# Substitutions in a minibinder against a TIGR03086 family protein

The starting design, a 75-residue minibinder, lay against its target with an extended loop and its second helix. That target was a TIGR03086 family protein from Actinomycetes, possibly just one domain of it.

Target: MDDLLRLDACALAEIRRVVDGIRSAEWEQPTPCAGWSVRALVEHMTTEHVAICGGTRPEGDPVRAFGLAADRWLAFFTGRTDPVLVPSSQTEQSVRTVLTVHLADMVIHRWDLLTSLGREARVPEDLLVASEAVAVRATDPRSPLVGEGRAYRPALPADPGDDRIAALVRRYGRDPHWRPA

Starting design: MPRKKLELPENGPLFPPEIEHRLLESEDDAVEAFLRAAGYDVDEITDEEFQQAKDYLRGIKQFLNELNRDDGDGR

A model of the two together, with the target as the first chain:
């Protein structure tokens, strides 16, 4: 459990670094999440963090709001052993389940932001391993998340020339060569 | 005035938006809350679109429950 929280905190720190670096002219650029601008994706993640932890969405610009929501997330999970209410699914889920899904979500959305900004960055090895393990389950063709009208499109065909991040991106149905038009 | 057609996030996050942090009385209430949080006028949503949103949320719920169940088995 402590190692999983450490990994999730690492994932948050990595994406927070990207969010902190968004320039004023970049906020309206498209992302690989169809129909979502950089602003919309950052604000969506802030809303998700608040939805899990409860409370009022932080005031201020998007960078400040995201950072404060990320701090609340980590505080909420520090030392927590009780199940977590997930309002969107109307279920209680274990801390392990929520942190596992969240770290993978942060890794892939960090990539969404980086590619929108024309930037690249490495993923720490142990975080990448954890994210790959989640992706295998989440993007399996039999997964309830995959298909038309579902959270994920089917994985794109593997390309032997891909590095591990590009391969992960393809599993989530994203084009690793995607660029804003 | 043309209405907003339903567009479910296909590459979006696993935790879809939710305005209220509490258990709702029914699945249909949860679907309605999701659609309102996403900016749709629920009165203009067709029965087919409502079912699409329900199936989308059911997929997420099912995945979380399956992952949570495996976690409880000491994996």
């Amino acid at each position: 459990m402590d190692d999983l929280l450490r990994l999730d905190a690492c994932a948050l720190a990595e994406i927070r670094r990207v969010v902190d670096g968004i320039r004023s002219a970049e906020w309206e650029q498209p992302t690989p999440c169809a129909g979502w601008s950089v602003r919309a994706l950052v604000e969506h993640m802030t809303t998700e963090h608040v939805a899990i932890c409860g409370g009022t969405r932080p005031e201020g610009d998007p960078v400040r709001a995201f950072g404060l929501a990320a701090d609340r997330w980590l505080a909420f999970f520090t030392g927590r052993t009780d199940p977590v209410l997930v309002p969107s699914s109307q279920t209680e889920q274990s801390v392990r389940t929520v942190l596992t899904v969240h770290l993978a979500d942060m890794v892939i959305h960090r990539w969404d932001l980086l590619t929108s900004l024309g930037r690249e960055a490495r993923v720490p090895e142990d975080l990448l391993v954890a994210s790959e393990a989640v992706a295998v389950r989440a993007t399996d063709p039999r997964s309830p998340l995959v298909g038309e009208g579902r959270a994920y499109r089917p994985a794109l065909p593997a390309d032997p020339g891909d590095d591990r991040i590009a391969a992960l991106v393809r599993r989530y149905g994203r084009d690793p060569h995607w660029r804003p038009a | 005035m043309p209405r907003k057609k339903l567009e479910l996030p296909e590459n979006g996050p696993l935790f879809p938006p939710e305005i209220e942090h509490r258990l709702l009385e029914s699945e249909d209430d949860a679907v309605e809350a999701f659609l309102r949080a996403a900016g749709y006028d629920v009165d203009e949503i067709t029965d087919e679109e409502f079912q699409q949103a329900k199936d989308y949320l059911r997929g997420i719920k099912q995945f979380l429950n399956e992952l949570n169940r495996d976690d409880g088995d000491g994996r």

In the binder's loop, Phe15 nestled among the target's Glu48, Ile52, Val86, Val101 and His102. On the helix, Phe63 rested against the target's Arg137, Ala138 and Leu145. Nothing was measured in a laboratory: every structure and effect was computed.

## Phenylalanine 15 to histidine, leucine 23 to glycine, aspartate 55 to arginine

Phe15 occupied that largely hydrophobic pocket, Leu23 touched the target's Leu85 and Gln90, and Asp55's backbone hydrogen-bonded to target Arg150. For this variant, predicted affinity declined. Arg55 kept the bond, but His15 turned to target His44 and Gly23 lost steady contact, suggesting that hydrophobic packing was missed.

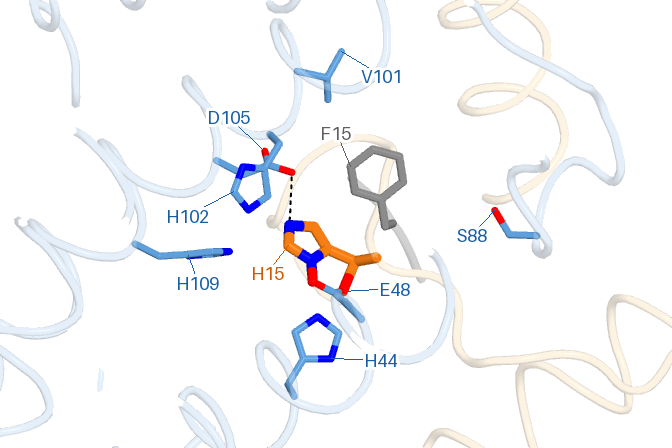
Phenylalanine 15 to histidine near His44 and Val101, with the old side chain gray, the new orange and target residues blue. Dashes in these pictures mark polar contacts in a single prediction; the text counts only contacts that most of the models share.

## Glycine 12 to leucine, tyrosine 56 to tryptophan, phenylalanine 63 to methionine

Gly12 grazed the target's Cys33, His109, Ala151 and Tyr152, Tyr56 met its Arg150 and Ala151, and Phe63 its Arg137 patch. These substitutions were predicted to be strongly unfavorable for binding. No reliable placement emerged, leaving no contacts to explain why.

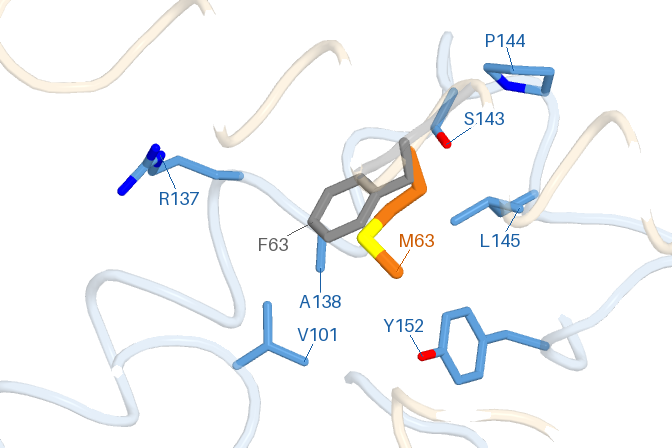
Phenylalanine 63 to methionine, near target Arg137 and Leu145.

## Leucine 64 to tyrosine, asparagine 65 to leucine, aspartate 70 to tyrosine

Leu64 and Asn65 contacted the target's Gln93, and Asp70 formed a salt bridge with its Arg137. With these substitutions, engagement was expected to be impaired. Tyr64 packed more widely and Leu65 met target Thr91, but the salt bridge and several hydrogen bonds vanished, perhaps outweighing the added packing.

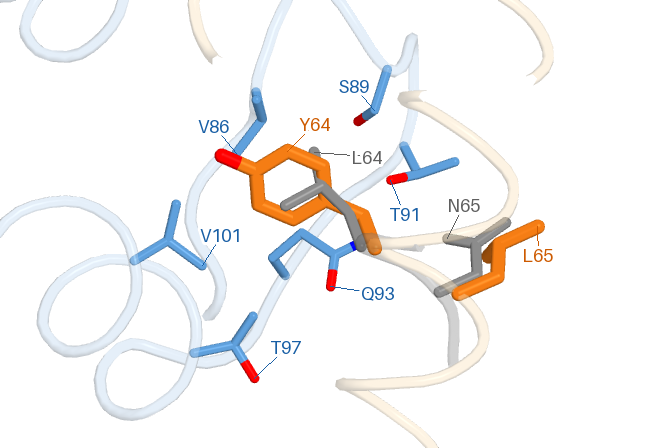
Leucine 64 to tyrosine and asparagine 65 to leucine, near target Thr91 and Gln93.

## Glutamate 10 to alanine, glutamate 18 to methionine, arginine 58 to lysine

Glu10 paired with the target's Arg153, Glu18 touched its Ser88, and Arg58 had no steady partner. Here, predicted affinity held about steady. Ala10 gave up the salt bridge while Met18 added target Pro87, so the bridge was either dispensable or compensated for.

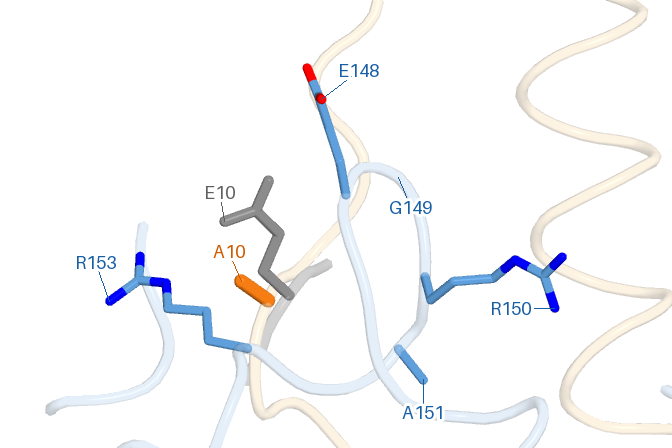
Glutamate 10 to alanine, beside target Arg153.

## Glutamate 10 to alanine, glutamate 20 to lysine, glutamate 66 to leucine

Besides Glu10's salt bridge, Glu20 brushed the target's Pro87, and Glu66 its Arg137 and Pro144. This combination was computed to be unfavorable for binding. Leu66 settled against Pro144, but binder Asn68 lost a hydrogen bond to target Thr97. Since Ala10 had been tolerated before, suspicion fell on its companions.

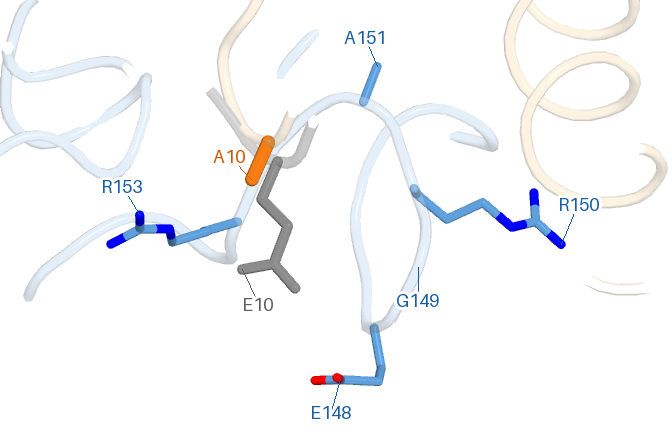
Glutamate 10 to alanine, near target Arg150 and Arg153.

## Glutamate 10 to glutamine

Glu10 again began paired with the target's Arg153. With glutamine, engagement was predicted to be enhanced, and this became the best design so far. Gln10 still leaned on Arg153 and hydrogen-bonded to the backbone of target Gly147 and Arg150. An amide can donate hydrogen bonds where a carboxylate cannot, which probably suited this loop.

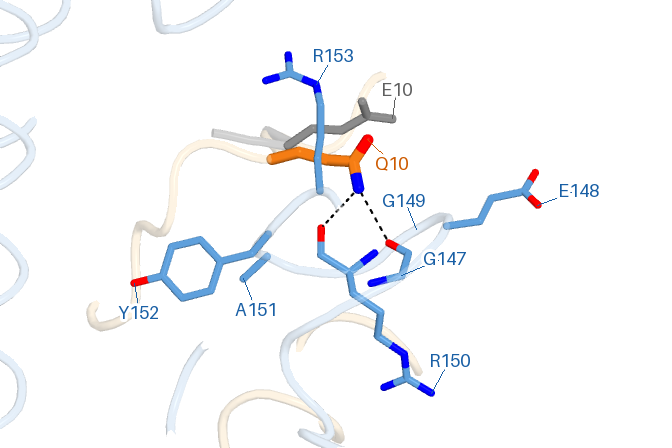
Glutamate 10 to glutamine, beside target Gly147, Arg150 and Arg153.

## Glycine 12 to valine, leucine 64 to isoleucine, aspartate 70 to tyrosine

Gly12 now shared a backbone hydrogen bond with the target's Ala151, while Leu64 met its Gln93 and Asp70 its Arg137. For this variant, modelled affinity fell sharply. The binder could not be placed with confidence; crowding at position 12 was one possible cause.

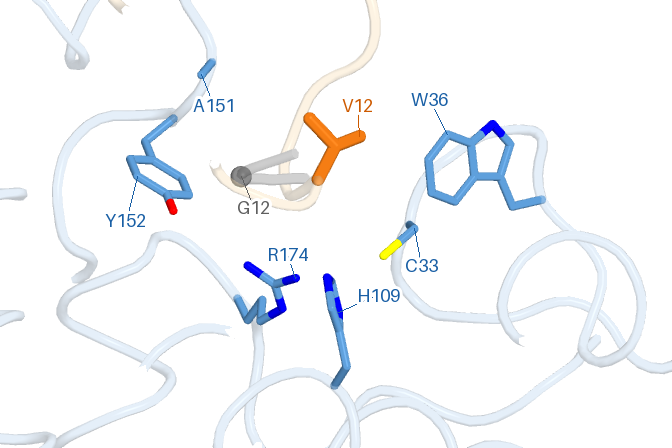
Glycine 12 to valine, near target Trp36 and Ala151.

## Proline 9 to aspartate, glycine 12 to tyrosine, leucine 23 to threonine

Pro9 lay against the target's Trp36, Gly12 bonded to its Ala151, and Leu23 covered its Leu85 and Gln90. These substitutions were predicted to be unfavorable for binding. Asp9 and Thr23 made only glancing contact, and Tyr12 met Trp36. Both binder residues 11 and 12 lost their backbone bonds to Ala151, suggesting a displaced loop.

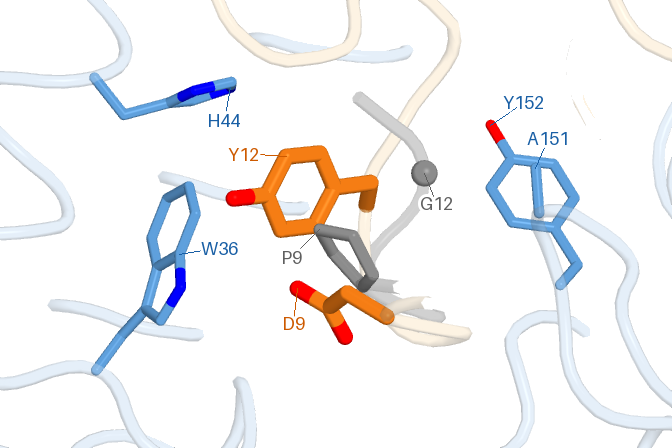
Glycine 12 to tyrosine and proline 9 to aspartate, near target Trp36.

## Tyrosine 56 to tryptophan, glutamine 62 to methionine, leucine 64 to isoleucine

Tyr56 touched the target's Arg150 and Ala151, Gln62 its Pro144, and Leu64 its Gln93. With these replacements, modelled engagement was impaired. All three kept their partners, offering little explanation, although binder Gln10 lost its bond to target Gly147.

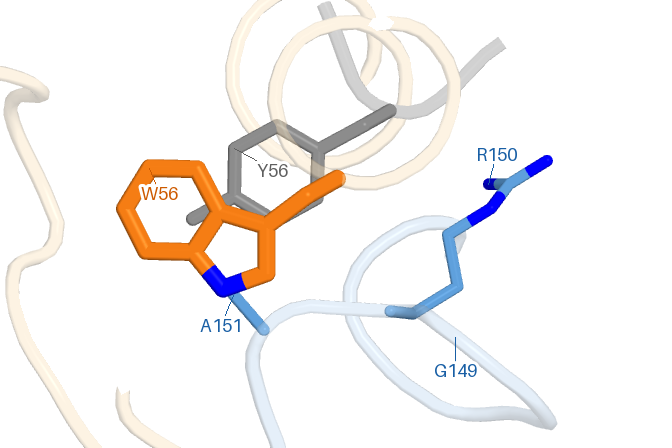
Tyrosine 56 to tryptophan, beside target Arg150 and Ala151.

## Asparagine 11 to histidine, leucine 24 to tyrosine, aspartate 71 to asparagine

Asn11 packed against the target's Cys33 and Trp36, Leu24 met its Gln90, and Asp71 formed a salt bridge with its Arg96. Predicted affinity improved, and all three substitutions were carried forward. His11 and Tyr24 retained the old contacts, while Asn71 gave up the bridge and hydrogen-bonded to target Thr97 instead of Ser94. No single substitution could be credited.

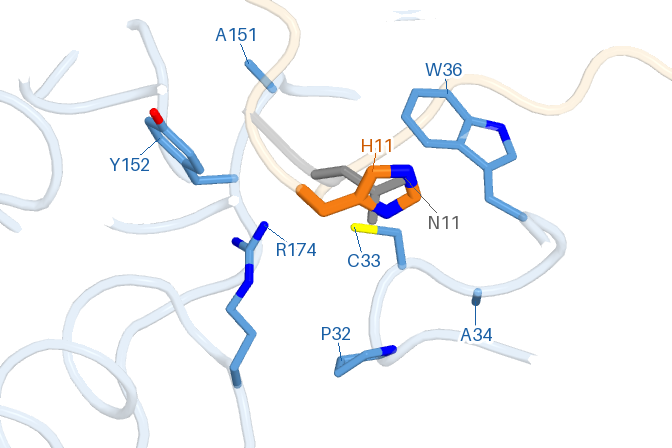
Asparagine 11 to histidine, near target Cys33 and Trp36.

## Glutamate 20 to asparagine, leucine 57 to asparagine, isoleucine 60 to asparagine

Glu20 and Leu57 skimmed the target's Pro87 and Ser88, respectively, and Ile60 rested on its Leu145. The trio was computed to be unfavorable for binding. Asn60 hardly reached Leu145, plausibly because an amide suits that greasy neighbor poorly, and binder Gln10 lost its bonds to target Gly147 and Arg150.

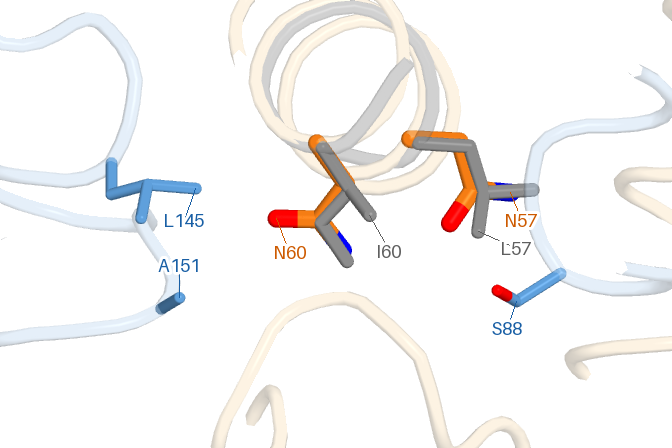
Isoleucine 60 and leucine 57 to asparagine, near target Leu145 and Ser88.

## Glutamate 18 to leucine, arginine 22 to methionine, phenylalanine 63 to leucine

Glu18 had no steady partner, Arg22's backbone bonded to the target's Gln90, and Phe63 covered its Arg137, Ala138 and Leu145. With these substitutions, engagement was expected to be severely impaired. Those contacts survived, leaving the drop largely unexplained, though leucine may have filled the patch less well than a flat ring.

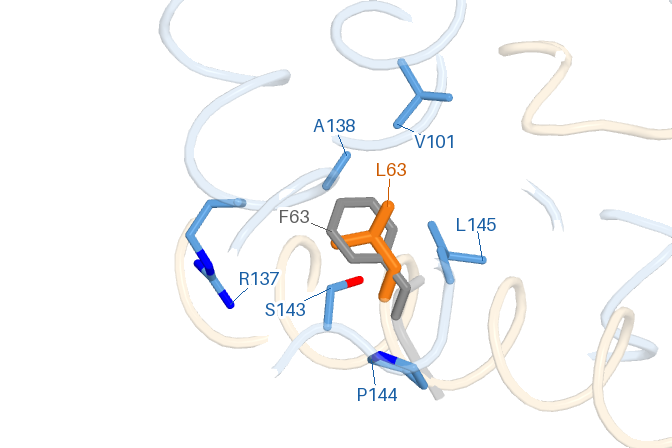
Phenylalanine 63 to leucine, near target Arg137, Ala138 and Leu145.

## Proline 13 to glutamate, alanine 37 to glycine, aspartate 70 to glutamate

Pro13 only brushed the target's His44, Glu48 and Ala151, Ala37 had no steady contact, and Asp70 paired with target Arg137. Modelled affinity improved, making this the best design so far. Glu70 kept the salt bridge and Gly37 stayed uninvolved. Glu13 touched target Trp36 and hydrogen-bonded to His44 and His109, possibly outweighing repulsion from the target's nearby Glu48 and Asp105, although its effect was never isolated.

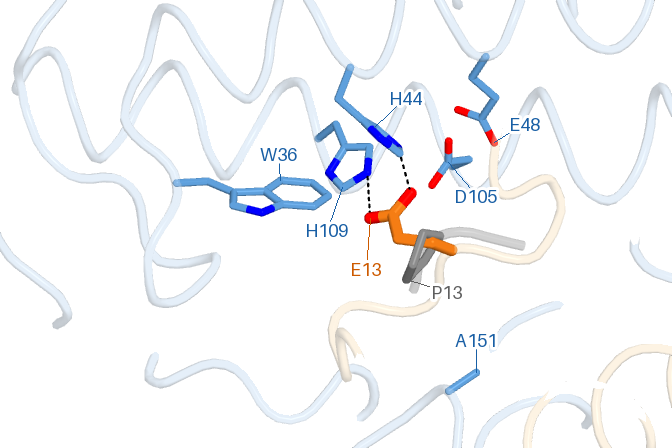
Proline 13 to glutamate, near target His44 and His109.

## Phenylalanine 15 to serine, histidine 21 to methionine, leucine 23 to glycine

Phe15 filled its pocket, His21 hydrogen-bonded to the backbone of target Ile52 and Leu85, and Leu23 lay against Leu85 and Gln90. These substitutions were predicted to be very unfavorable for binding. Ser15 retained only target Glu48, and the other two lost steady contact, probably stripping the loop of several anchors.

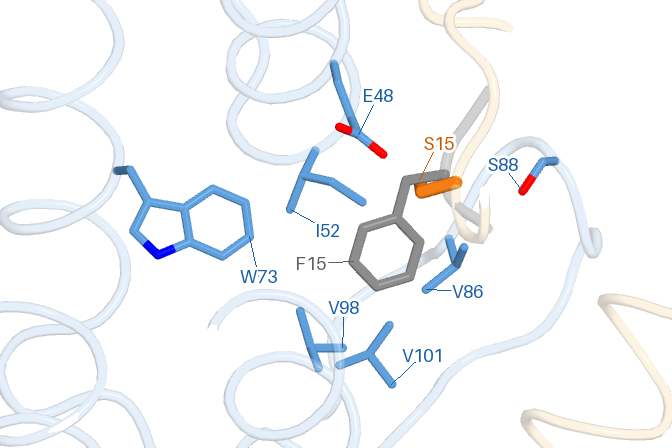
Phenylalanine 15 to serine, near target Glu48, Ile52 and Val101.

## Asparagine 65 to aspartate

Asn65 hydrogen-bonded to the target's Gln93. With aspartate, engagement was expected to be essentially preserved, and the best design so far stayed unchanged. Asp65 kept that bond and added target Thr91, suggesting that either small polar side chain could serve.

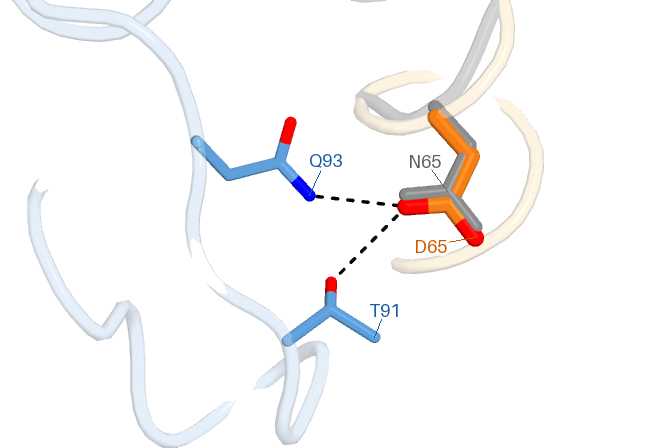
Asparagine 65 to aspartate, beside target Thr91 and Gln93.

## Glycine 59 to lysine, phenylalanine 63 to proline, asparagine 68 to serine

Gly59 grazed the target's Pro144, Leu145 and Arg150, Phe63 held its patch, and Asn68 hydrogen-bonded to target Ser94 and Thr97. For this variant, predicted affinity dropped steeply. No dependable arrangement emerged; proline may have disrupted the helix as well as removing the aromatic ring.

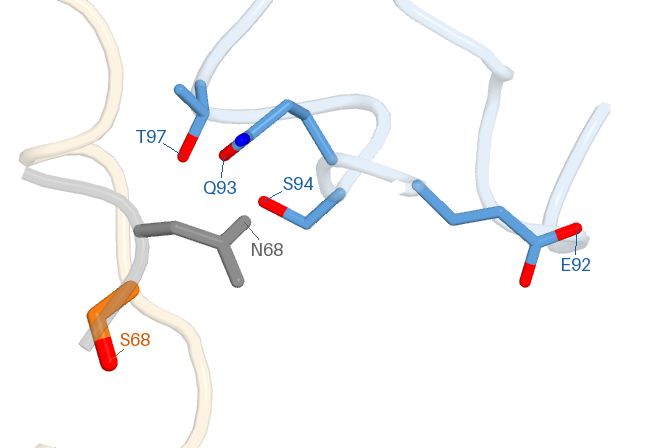
Asparagine 68 to serine, overlaid on the earlier design's pose, near target Ser94 and Thr97.

## Glutamine 10 to histidine, glycine 37 to alanine, asparagine 71 to aspartate

Gln10 bonded to the backbone of target Gly147, Arg150 and Arg153, Gly37 had no steady partner, and Asn71 bonded to target Thr97. This combination was computed to be unfavorable for binding. Asp71 regained its salt bridge with target Arg96, but His10 merely leaned on Arg153, so the lost hydrogen bonds probably contributed.

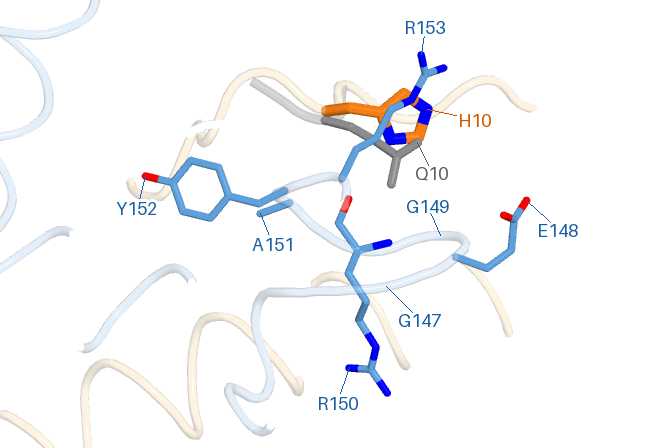
Glutamine 10 to histidine, near target Gly147 and Arg153.

## Glutamine 10 to tyrosine, glycine 12 to isoleucine, leucine 64 to histidine

Gln10 held those same bonds, Gly12 bonded to the target's Ala151, and Leu64 skimmed the surface around its Gln93. With these substitutions, modelled engagement was greatly impaired. All three found packing partners, but Tyr10 bonded to target Gly149 instead, Ile12 lost Ala151, and binder Glu13 lost its bond to target His109. Added bulk apparently shifted the loop.

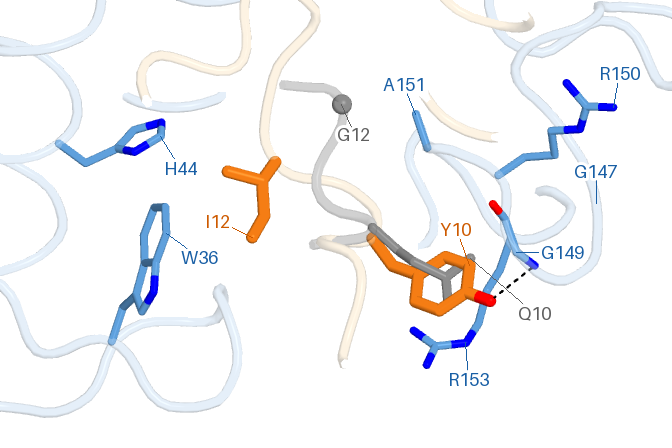
Glutamine 10 to tyrosine and glycine 12 to isoleucine, near target Trp36 and Arg153.

## The resulting design and the target's preferences

The overall best design carried Gln10, His11, Glu13, Tyr24, Gly37, Glu70 and Asn71. It was predicted to bind far better than the starting design, with a confidently modelled interface.

Final design: MPRKKLELPQHGELFPPEIEHRLYESEDDAVEAFLRGAGYDVDEITDEEFQQAKDYLRGIKQFLNELNRENGDGR

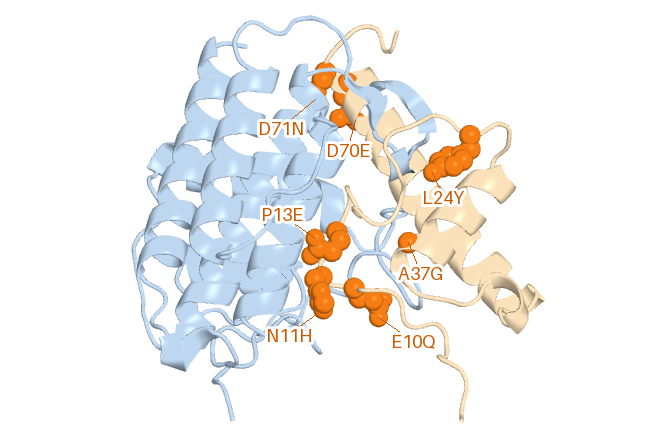
The final complex, with the target pale blue, the binder pale orange and substituted side chains as orange spheres.

In the binder's loop, the predictions favored glutamine at 10 to bond with the target's backbone, the only gain isolated to one substitution. They also favored glycine at 12 against target Ala151, glutamate at 13 toward the target's histidines, phenylalanine at 15 in the hydrophobic pocket, and His21 and Leu23 beside target Leu85.

Along the helix, they favored hydrophobic Ile60, aromatic Phe63, a small polar residue at 65, Asn68 for hydrogen bonding, and an acid at 70 facing target Arg137. Salt bridges at binder positions 10 and 71 appeared dispensable.

The predictions argued against giving position 12 a bulky side chain, shrinking Phe15 or Leu23, and replacing Phe63 or Leu64. Those warnings all came from combined substitutions, so the blame carried by each position remained an inference.